Client: The target is a lipocalin-like domain-containing protein from Acetobacteraceae.

Target sequence: MQRRIMPALAVSAVILGLALPGDEAVAQTARDLVGTWTAVSITTGQGSNQVDLFGPNPRGILILGADGRYVWVAMRRELPVFASNVRTRGTPEENTAIVQGSLAQFGTYTVDEANRTLILRIEASTFPNTAGAEQRRPFTLSGDMLTIANPASSSGQVSQAVWRRAQ

Starting minibinder: SADAAETADLLRRFFRLARKYGDSPAFQRHFRQFLARQAKILRSFLENLAGTDDPLVRRENFRRFQALSRANLRDAVNAAEKELEGR

The predicted pose of the binder on its target:
Amino acid sequence: MQRRIMPALAVSAVILGLALPGDEAVAQTARDLVGTWTAVSITTGQGSNQVDLFGPNPRGILILGADGRYVWVAMRRELPVFASNVRTRGTPEENTAIVQGSLAQFGTYTVDEANRTLILRIEASTFPNTAGAEQRRPFTLSGDMLTIANPASSSGQVSQAVWRRAQ
Amino acid sequence: SADAAETADLLRRFFRLARKYGDSPAFQRHFRQFLARQAKILRSFLENLAGTDDPLVRRENFRRFQALSRANLRDAVNAAEKELEGR
């Protein structure tokens, strides 16, 4: 038993490696957020139980307009094509995969710079339970990487989206 | 870095538990749980890595892999110490 545990721990140490230097950039103004951002990761859960909400390599675009409007679209890298080729005639499995595998919403935003928080007023969403809601989303901006959190609701789900500035 | 120092500390503590309690069913359970979670973390990392050639995205994927792996190690060490040593 100990003979297998010690080599396995040694291999684990090599895999874990050294942490990369992290840039702790401070977002200075709302102007730094304006622009187009593409999705890097969208996760839910905490600690070692985090999972990719839309699977690996999600597709997504976040547009934060200078006029205070935003568009947030995210989806799985791969979504099923409908066998019927008619959007309103999916199978139950196809419809479920699209609903669970995508989210689109838009509205307006403001920035609470002192608290590094995006304030989203959701006008419409493909998850309509949030339509009309105001959400406070803490953010961190480090260079061309923008991280936006959605603190846990009463259901205990914490989510986080990492975005990069579009090239 | 602070992250590297924490990882080294957690590894030292886990190796110590392995030396002292390696034949204990409780330690072996915590170690199996750690390995199972680490396999999931590794699979997720490899899937994300395979889907992109973007250097910025690949660097973020690796940073996330390191952070999740450190969290898994921390959880395993803390849980094992609590059960075996009453922390």
């Amino acid at each position: 038993m100990q003979r297998r545990i010690m080599p396995a721990l040694a291999v684990s140490a090599v895999i874990l490696g050294l942490a990369l230097p992290g840039d702790e950039a401070v977002a200075q103004t709302a102007r730094d957020l304006v622009g187009t951002w593409t999705a890097v990761s969208i996760t839910t859960g905490q600690g070692s139980n985090q999972v990719d909400l839309f699977g690996p390599n999600p597709r997504g675009i976040l547009i934060l307009g200078a006029d205070g409007r935003y568009v947030w679209v995210a989806m799985r890298r791969e979504l099923p094509v409908f066998a019927s080729n008619v959007r309103t005639r999916g199978t139950p499995e196809e419809n479920t995969a699209i609903v669970q595998g995508s989210l689109a919403q838009f509205g307006t935003y403001t920035v609470d710079e002192a608290n590094r928080t995006l304030i989203l007023r959701i006008e419409a969403s493909t998850f309509p339970n949030t339509a009309g809601a105001e959400q406070r989303r803490p953010f961190t901006l480090s260079g061309d990487m923008l991280t936006i959190a959605n603190p846990a609701s009463s259901s205990g789900q914490v989510s986080q989206a990492v975005w990069r500035r579009a090239q | 870095s602070a992250d590297a120092a924490e990882t080294a500390d957690l590894l030292r503590r886990f190796f110590r538990l392995a030396r002292k309690y390696g034949d204990s069913p409780a330690f072996q359970r915590h170690f199996r749980q750690f390995l199972a979670r680490q396999a999931k973390i590794l699979r997720s990392f490899l899937e994300n890595l395979a889907g992109t050639d973007d250097p910025l995205v690949r660097r973020e994927n690796f940073r996330r892999f390191q952070a999740l792996s450190r969290a898994n190690l921390r959880d395993a060490v803390n849980a094992a110490e609590k059960e075996l040593e009453g922390r």

Consultant: All structures and changes in binding discussed here come from computation, not measurement.

Client: What does R37Q do in the binder's second helix, where Arg37 only grazes target Ser48?

Consultant: It is predicted to stabilize the complex, and this design becomes the running best. Gln37 hydrogen-bonds to the backbone of Ser48, probably because its shorter, neutral side chain fits against that target loop more readily than arginine does.

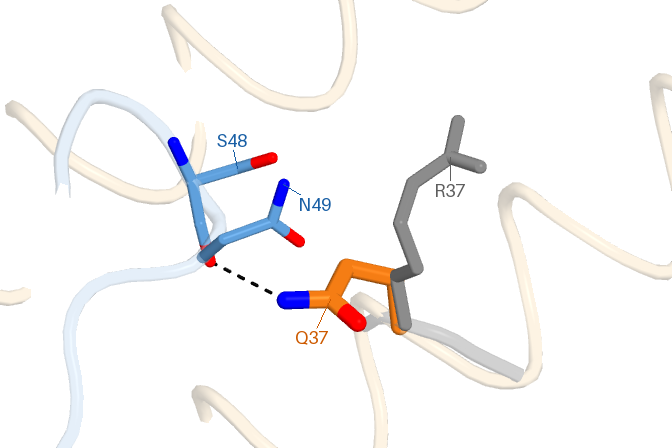
R37Q beside target Ser48 and Asn49, with the old side chain gray, the new one orange and target residues blue. Each close-up shows one of several predicted models, with close polar atoms joined by dashes; the text counts only contacts that most of the models share.

Client: In the binder's first helix, Thr7 rests against target Leu16. What about T7V?

Consultant: Predicted stability is essentially unchanged, so threonine stays. Valine trades a hydroxyl for a methyl and holds no lasting target contact, which suggests the contact with Leu16 contributes little.

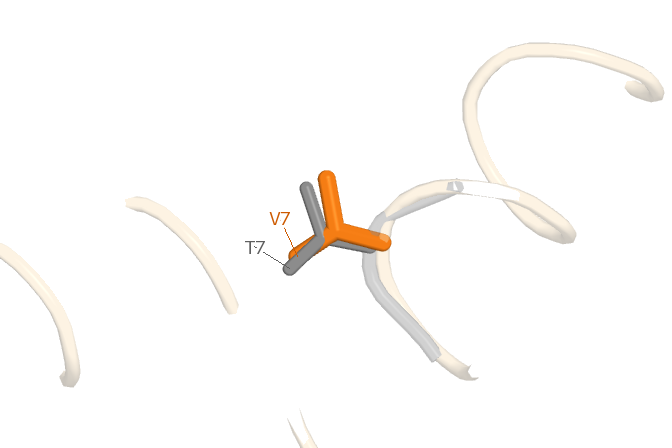
T7V, with the old binder laid onto the new pose and no target residue near enough to draw.

Client: And F62M, in the third helix? In the running best, Phe62 lies against target Leu18.

Consultant: The modelled complex is about as stable as before, and the replacement is not kept. The flexible methionine finds no steady partner, so the ring's hydrophobic contact appears dispensable.

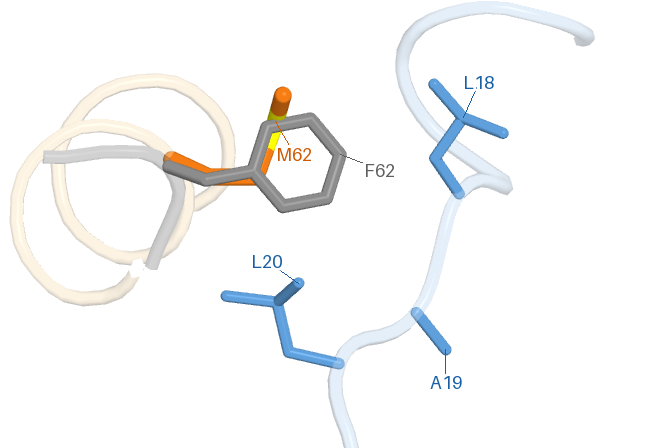
F62M with target Leu18, Ala19 and Leu20.

Client: Further along that helix, Ala71 sits against target Gly47 and Ser48. How does A71H fare?

Consultant: It is predicted to destabilize the complex greatly, so alanine remains. The design has no reliable pose from which to read contacts. A plausible inference is that a methyl fits this close to the loop, whereas an imidazole ring crowds it.

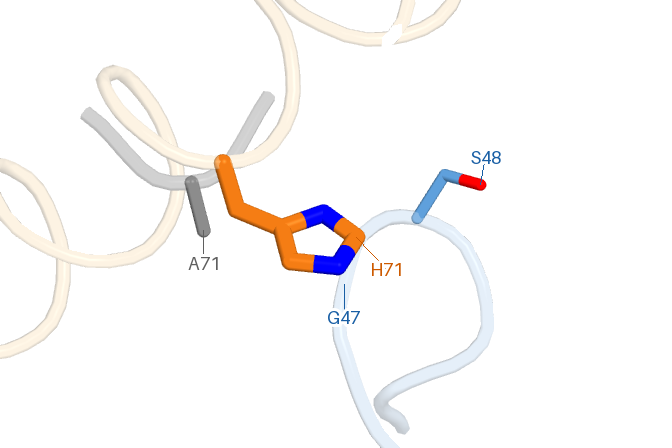
A71H with target Gly47 and Ser48.

Client: Val57, early in the third helix, meets Val40 on a target strand. What happens with V57T?

Consultant: A large destabilization is predicted, and valine is retained. The binder can no longer be placed with confidence. Threonine is nearly the same size, so the likely problem is putting a hydroxyl against a nonpolar surface.

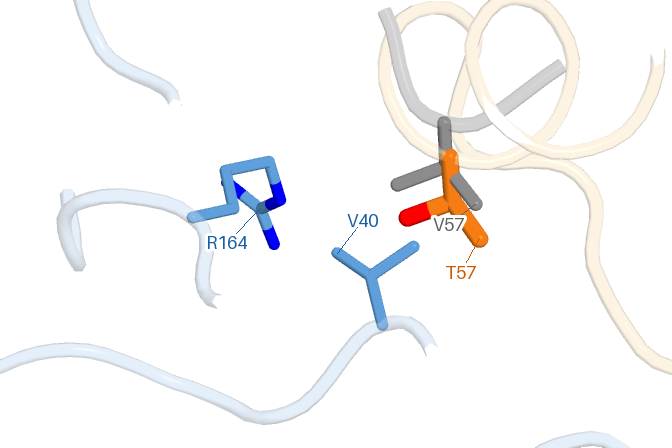
V57T with target Val40 and Arg164.

Client: What of F15Y in the first helix, where Phe15 touches target Met6 and Leu9?

Consultant: It leaves predicted stability about the same and is set aside. Tyr15 keeps those contacts and hydrogen-bonds to the backbone of target Ala10, while binder Ala18 gains a backbone hydrogen bond to target Gln2. These bonds may merely replace ones made with water.

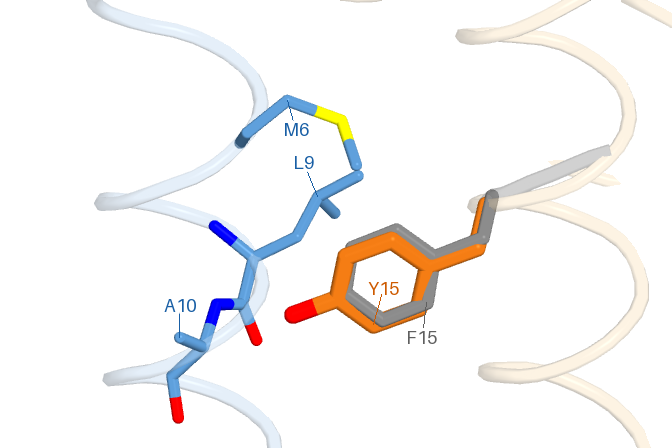
F15Y with target Met6, Leu9 and Ala10.

Client: Suppose T7I comes with T52S. Binder Thr7 contacts target Leu16, and Thr52, in a binder loop, brushes target Asn57.

Consultant: Together they make no appreciable predicted difference, and neither is carried forward. Ile7 skims target Gly17, and Ser52 still brushes Asn57. Binder Gln28 loses target Met1, and binder Asn48 loses a backbone hydrogen bond to Asn57. These contacts may be minor, though the replacements' effects cannot be separated.

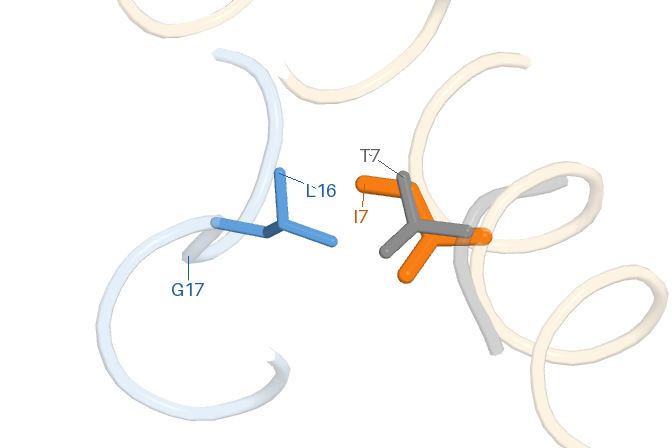
T7I with target Leu16 and Gly17.

Client: Near the start of the third helix, Leu56 has only a glancing contact with target Arg164. What does L56E do?

Consultant: The complex is predicted to be neither stabilized nor destabilized, so leucine stays. Glu56 lies against Arg164 without a salt bridge, and binder Ser44 loses its hydrogen bond to target Asp52. Simply bringing opposite charges near each other seems insufficient here.

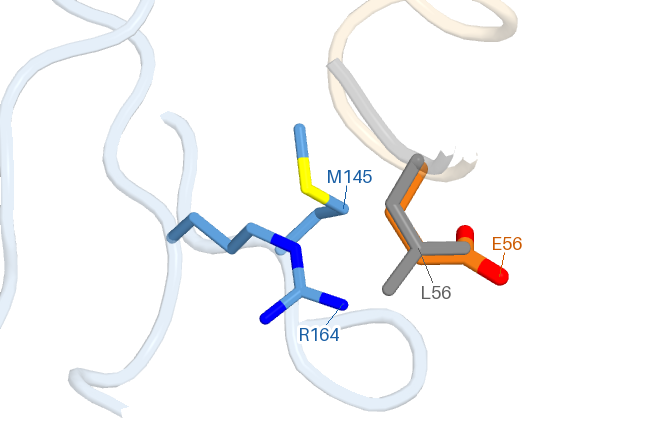
L56E with target Met145 and Arg164.

Client: How about F15L with Q28Y? Binder Phe15 touches target Met6 and Leu9, and Gln28, in the second helix, touches target Met1.

Consultant: This design is predicted to be about level with the running best, which stands. Leu15 and Tyr28 keep the same partners, and binder Leu56 settles against target Arg164. The target's N-terminal stretch seems undemanding about side-chain shape at these positions.

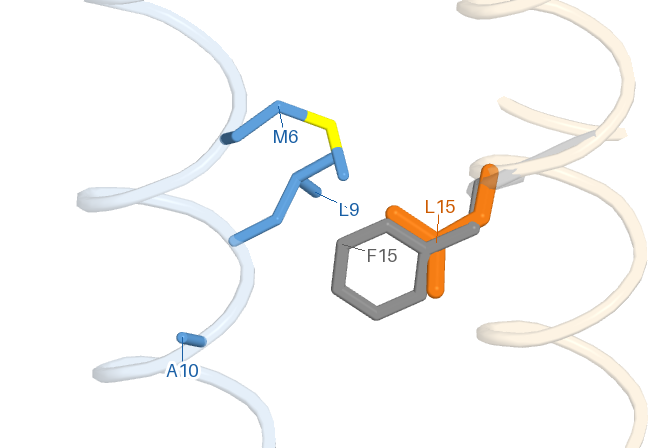
F15L with target Met6, Leu9 and Ala10.

Client: Glu60, in the third helix, lies across target Val40, Met145 and Val162. What follows from E60N?

Consultant: The replacement is predicted to destabilize the complex severely and is dropped. No dependable pose emerges. Glutamate's methylene groups may cover these nonpolar strand residues while its charge stays in water; the shorter asparagine would bring polar atoms closer to them.

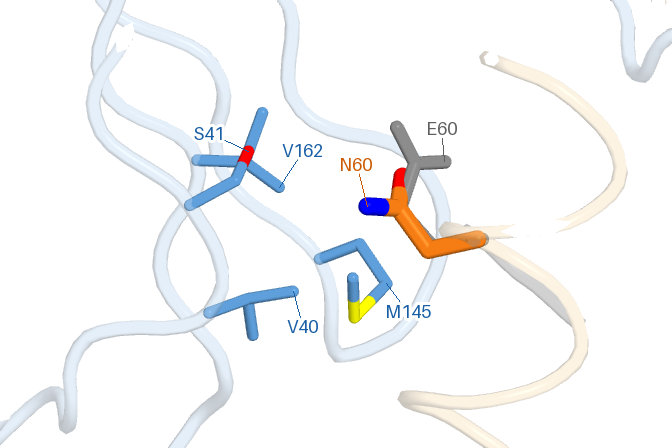
E60N with target Val40, Ser41, Met145 and Val162.

Client: And D23L, in a binder loop where Asp23 has no persistent target contact?

Consultant: Computed stability hardly moves, so aspartate remains. Leu23 does not engage the target either, and a hydrophobic side chain presumably offers little without a surface to bury against.

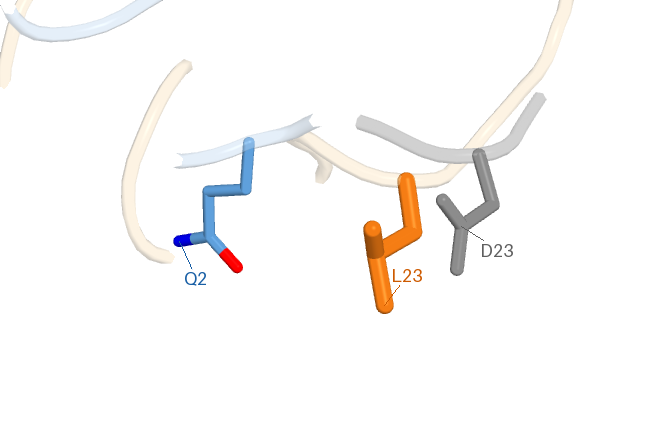
D23L with target Gln2.

Client: In the third helix, Asn72 rests on target Ser48. What does N72Q bring?

Consultant: It is predicted to destabilize the complex, and asparagine is kept. The new pose is too uncertain to interpret. Since the amide is preserved, the extra methylene may make the side chain too long for this spot.

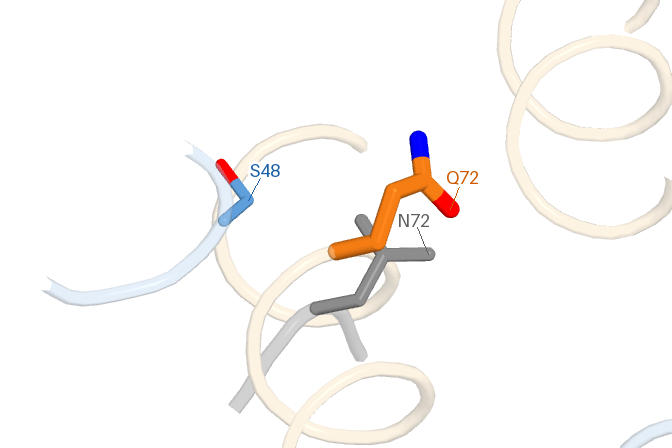
N72Q with target Ser48.

Client: Returning to binder Phe62 and its contact with target Leu18, what about F62W?

Consultant: There is no real change in predicted stability, so phenylalanine stays. Like methionine, tryptophan makes no sustained target contact, which again suggests that this position carries little of the interface.

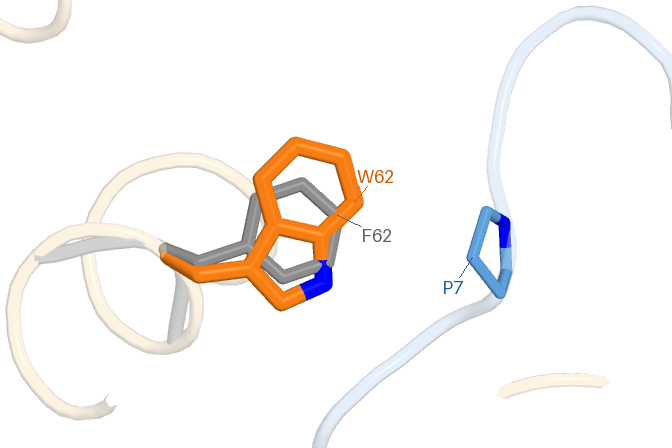
F62W with target Pro7, the old binder laid onto the new pose.

Client: Consider F31L with D75E. Phe31, in the second helix, contacts target Ile5, Ala8 and Leu9; Asp75, in the third, hydrogen-bonds to target Ser48.

Consultant: The pair is predicted to stabilize the complex, and both join R37Q in the running best. Leu31 only just reaches Ile5, and binder Gln28 loses target Met1. Glu75 bonds to the backbone of Ser48 as well as its side chain. Glutamate's longer reach could explain the gain, but neither replacement is tried alone, so neither can take the credit.

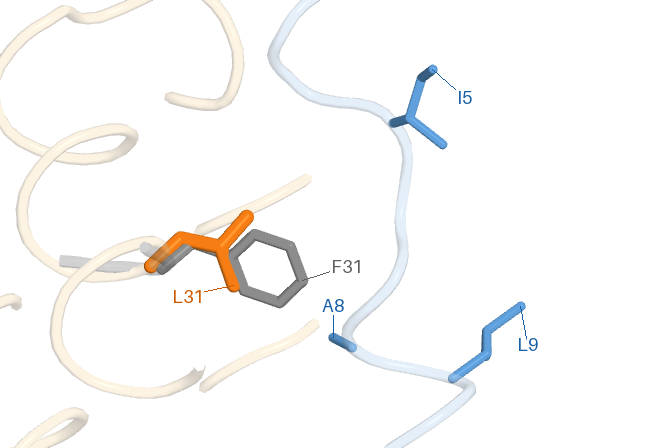
F31L with target Ile5, Ala8 and Leu9.

Client: What happens with E75G, given those hydrogen bonds from binder Glu75 to target Ser48?

Consultant: The prediction is a sharp destabilization, so Glu75 stays. The binder's placement becomes uncertain. Glycine has no side chain to bond with and also tends to loosen helices, and either effect could contribute.

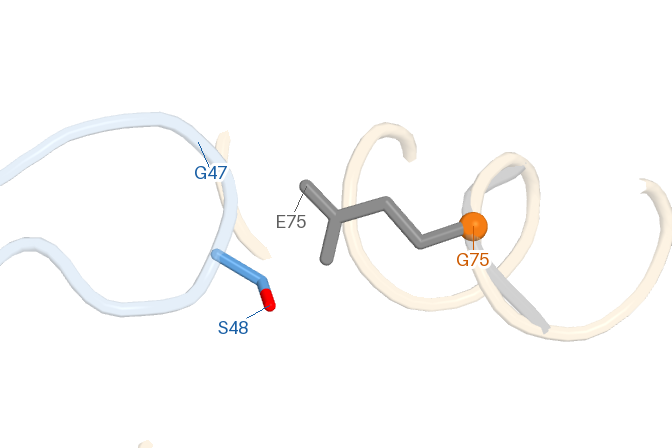
E75G with target Gly47 and Ser48, the variant laid onto the earlier design's pose.

Client: Asn61, in the third helix, makes no steady contact with the target. How does N61Y do?

Consultant: It is predicted to stabilize the complex and enters the running best. Tyr61 lies against target Val40 and hydrogen-bonds to that residue's backbone and to target Asn57. The ring probably spans a gap that asparagine cannot, supplying both nonpolar surface and a hydroxyl.

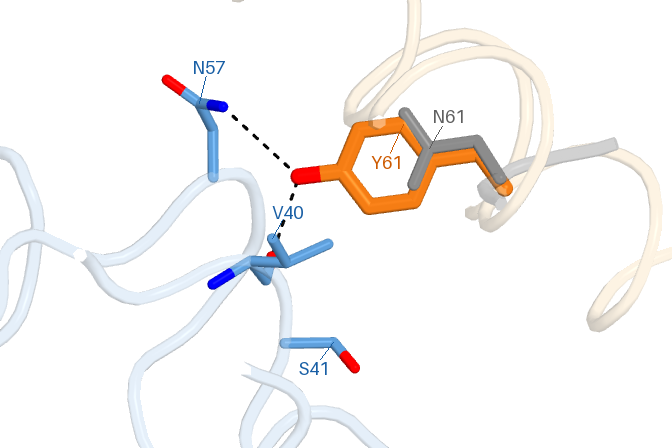
N61Y with target Val40, Ser41 and Asn57.

Client: In the second helix, Ser44 hydrogen-bonds to target Asp52, and Glu47 leans on target Pro56. What about S44T with E47Y?

Consultant: Together they are predicted to destabilize the complex, and neither is adopted. Thr44 only grazes Asp52 and Pro56, while Tyr47 contacts Pro56 and target Asn57. Binder Asn48 loses its hydrogen bond to Asp52, and binder Asp54 loses its packing against target Arg164. Added bulk may shift the neighboring contacts, but either replacement could be responsible.

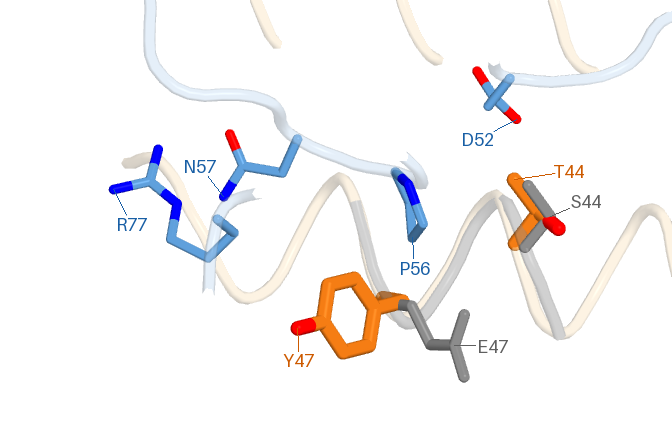
E47Y and S44T with target Asp52, Pro56, Asn57 and Arg77.

Client: And S44Q alone, again replacing the serine that bonds to target Asp52?

Consultant: This design is predicted to stabilize the complex and takes over as the running best. Gln44 gives up that hydrogen bond and rests against target Val51. The bond therefore seems unnecessary, and the longer, unbranched stem may reach a surface that serine and threonine miss.

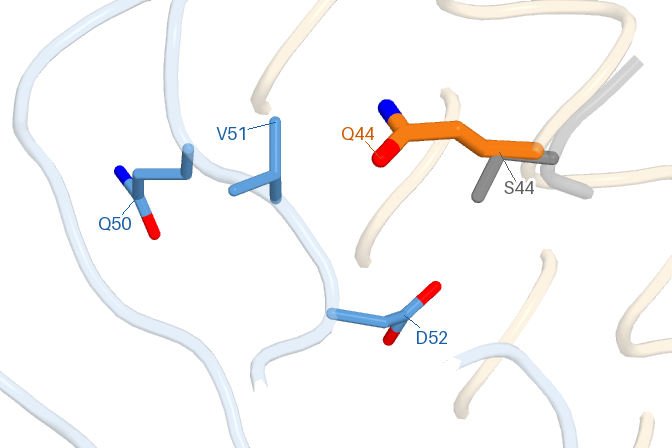
S44Q with target Gln50, Val51 and Asp52.

Client: Which design is best overall?

Consultant: The one carrying F31L, R37Q, S44Q, N61Y and D75E. Its complex is predicted to be far more stable than the starting one, and its interface is modelled with confidence.

Final sequence: SADAAETADLLRRFFRLARKYGDSPAFQRHLRQFLAQQAKILRQFLENLAGTDDPLVRREYFRRFQALSRANLREAVNAAEKELEGR

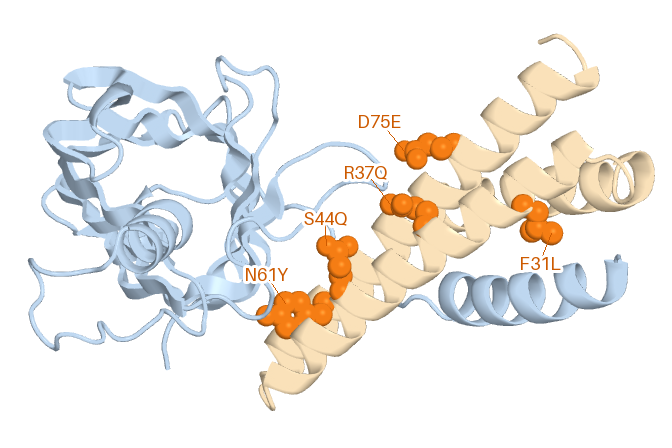
The whole final complex, with the target pale blue, the binder pale orange and side chains that differ from the start as orange spheres.

Client: So what does this target want from a binder?

Consultant: On the target's strands, the predictions favor nonpolar cover: binder Val57 on Val40, the long stem of binder Glu60 across Val40, Met145 and Val162, and binder Tyr61 combining packing with hydrogen bonds. Around target Ser48, they favor a small Ala71, a compact Asn72, and polar side chains that reach the loop's backbone, as binder Gln37 and Glu75 do.

Between these patches, binder Gln44 meets target Val51, and binder Asn48 hydrogen-bonds to target Asp52 and Asn57. Binder Arg64 and Asp54 form salt bridges with target Asp52 and Arg164 respectively, though neither is varied.

The predictions argue against bulk at binder position 71, extra length at 72, polarity at 57, a shorter amide at 60, glycine at 75, and combining Thr44 with Tyr47. They give little reason to pursue the target's N-terminal stretch, which is absent from the final interface.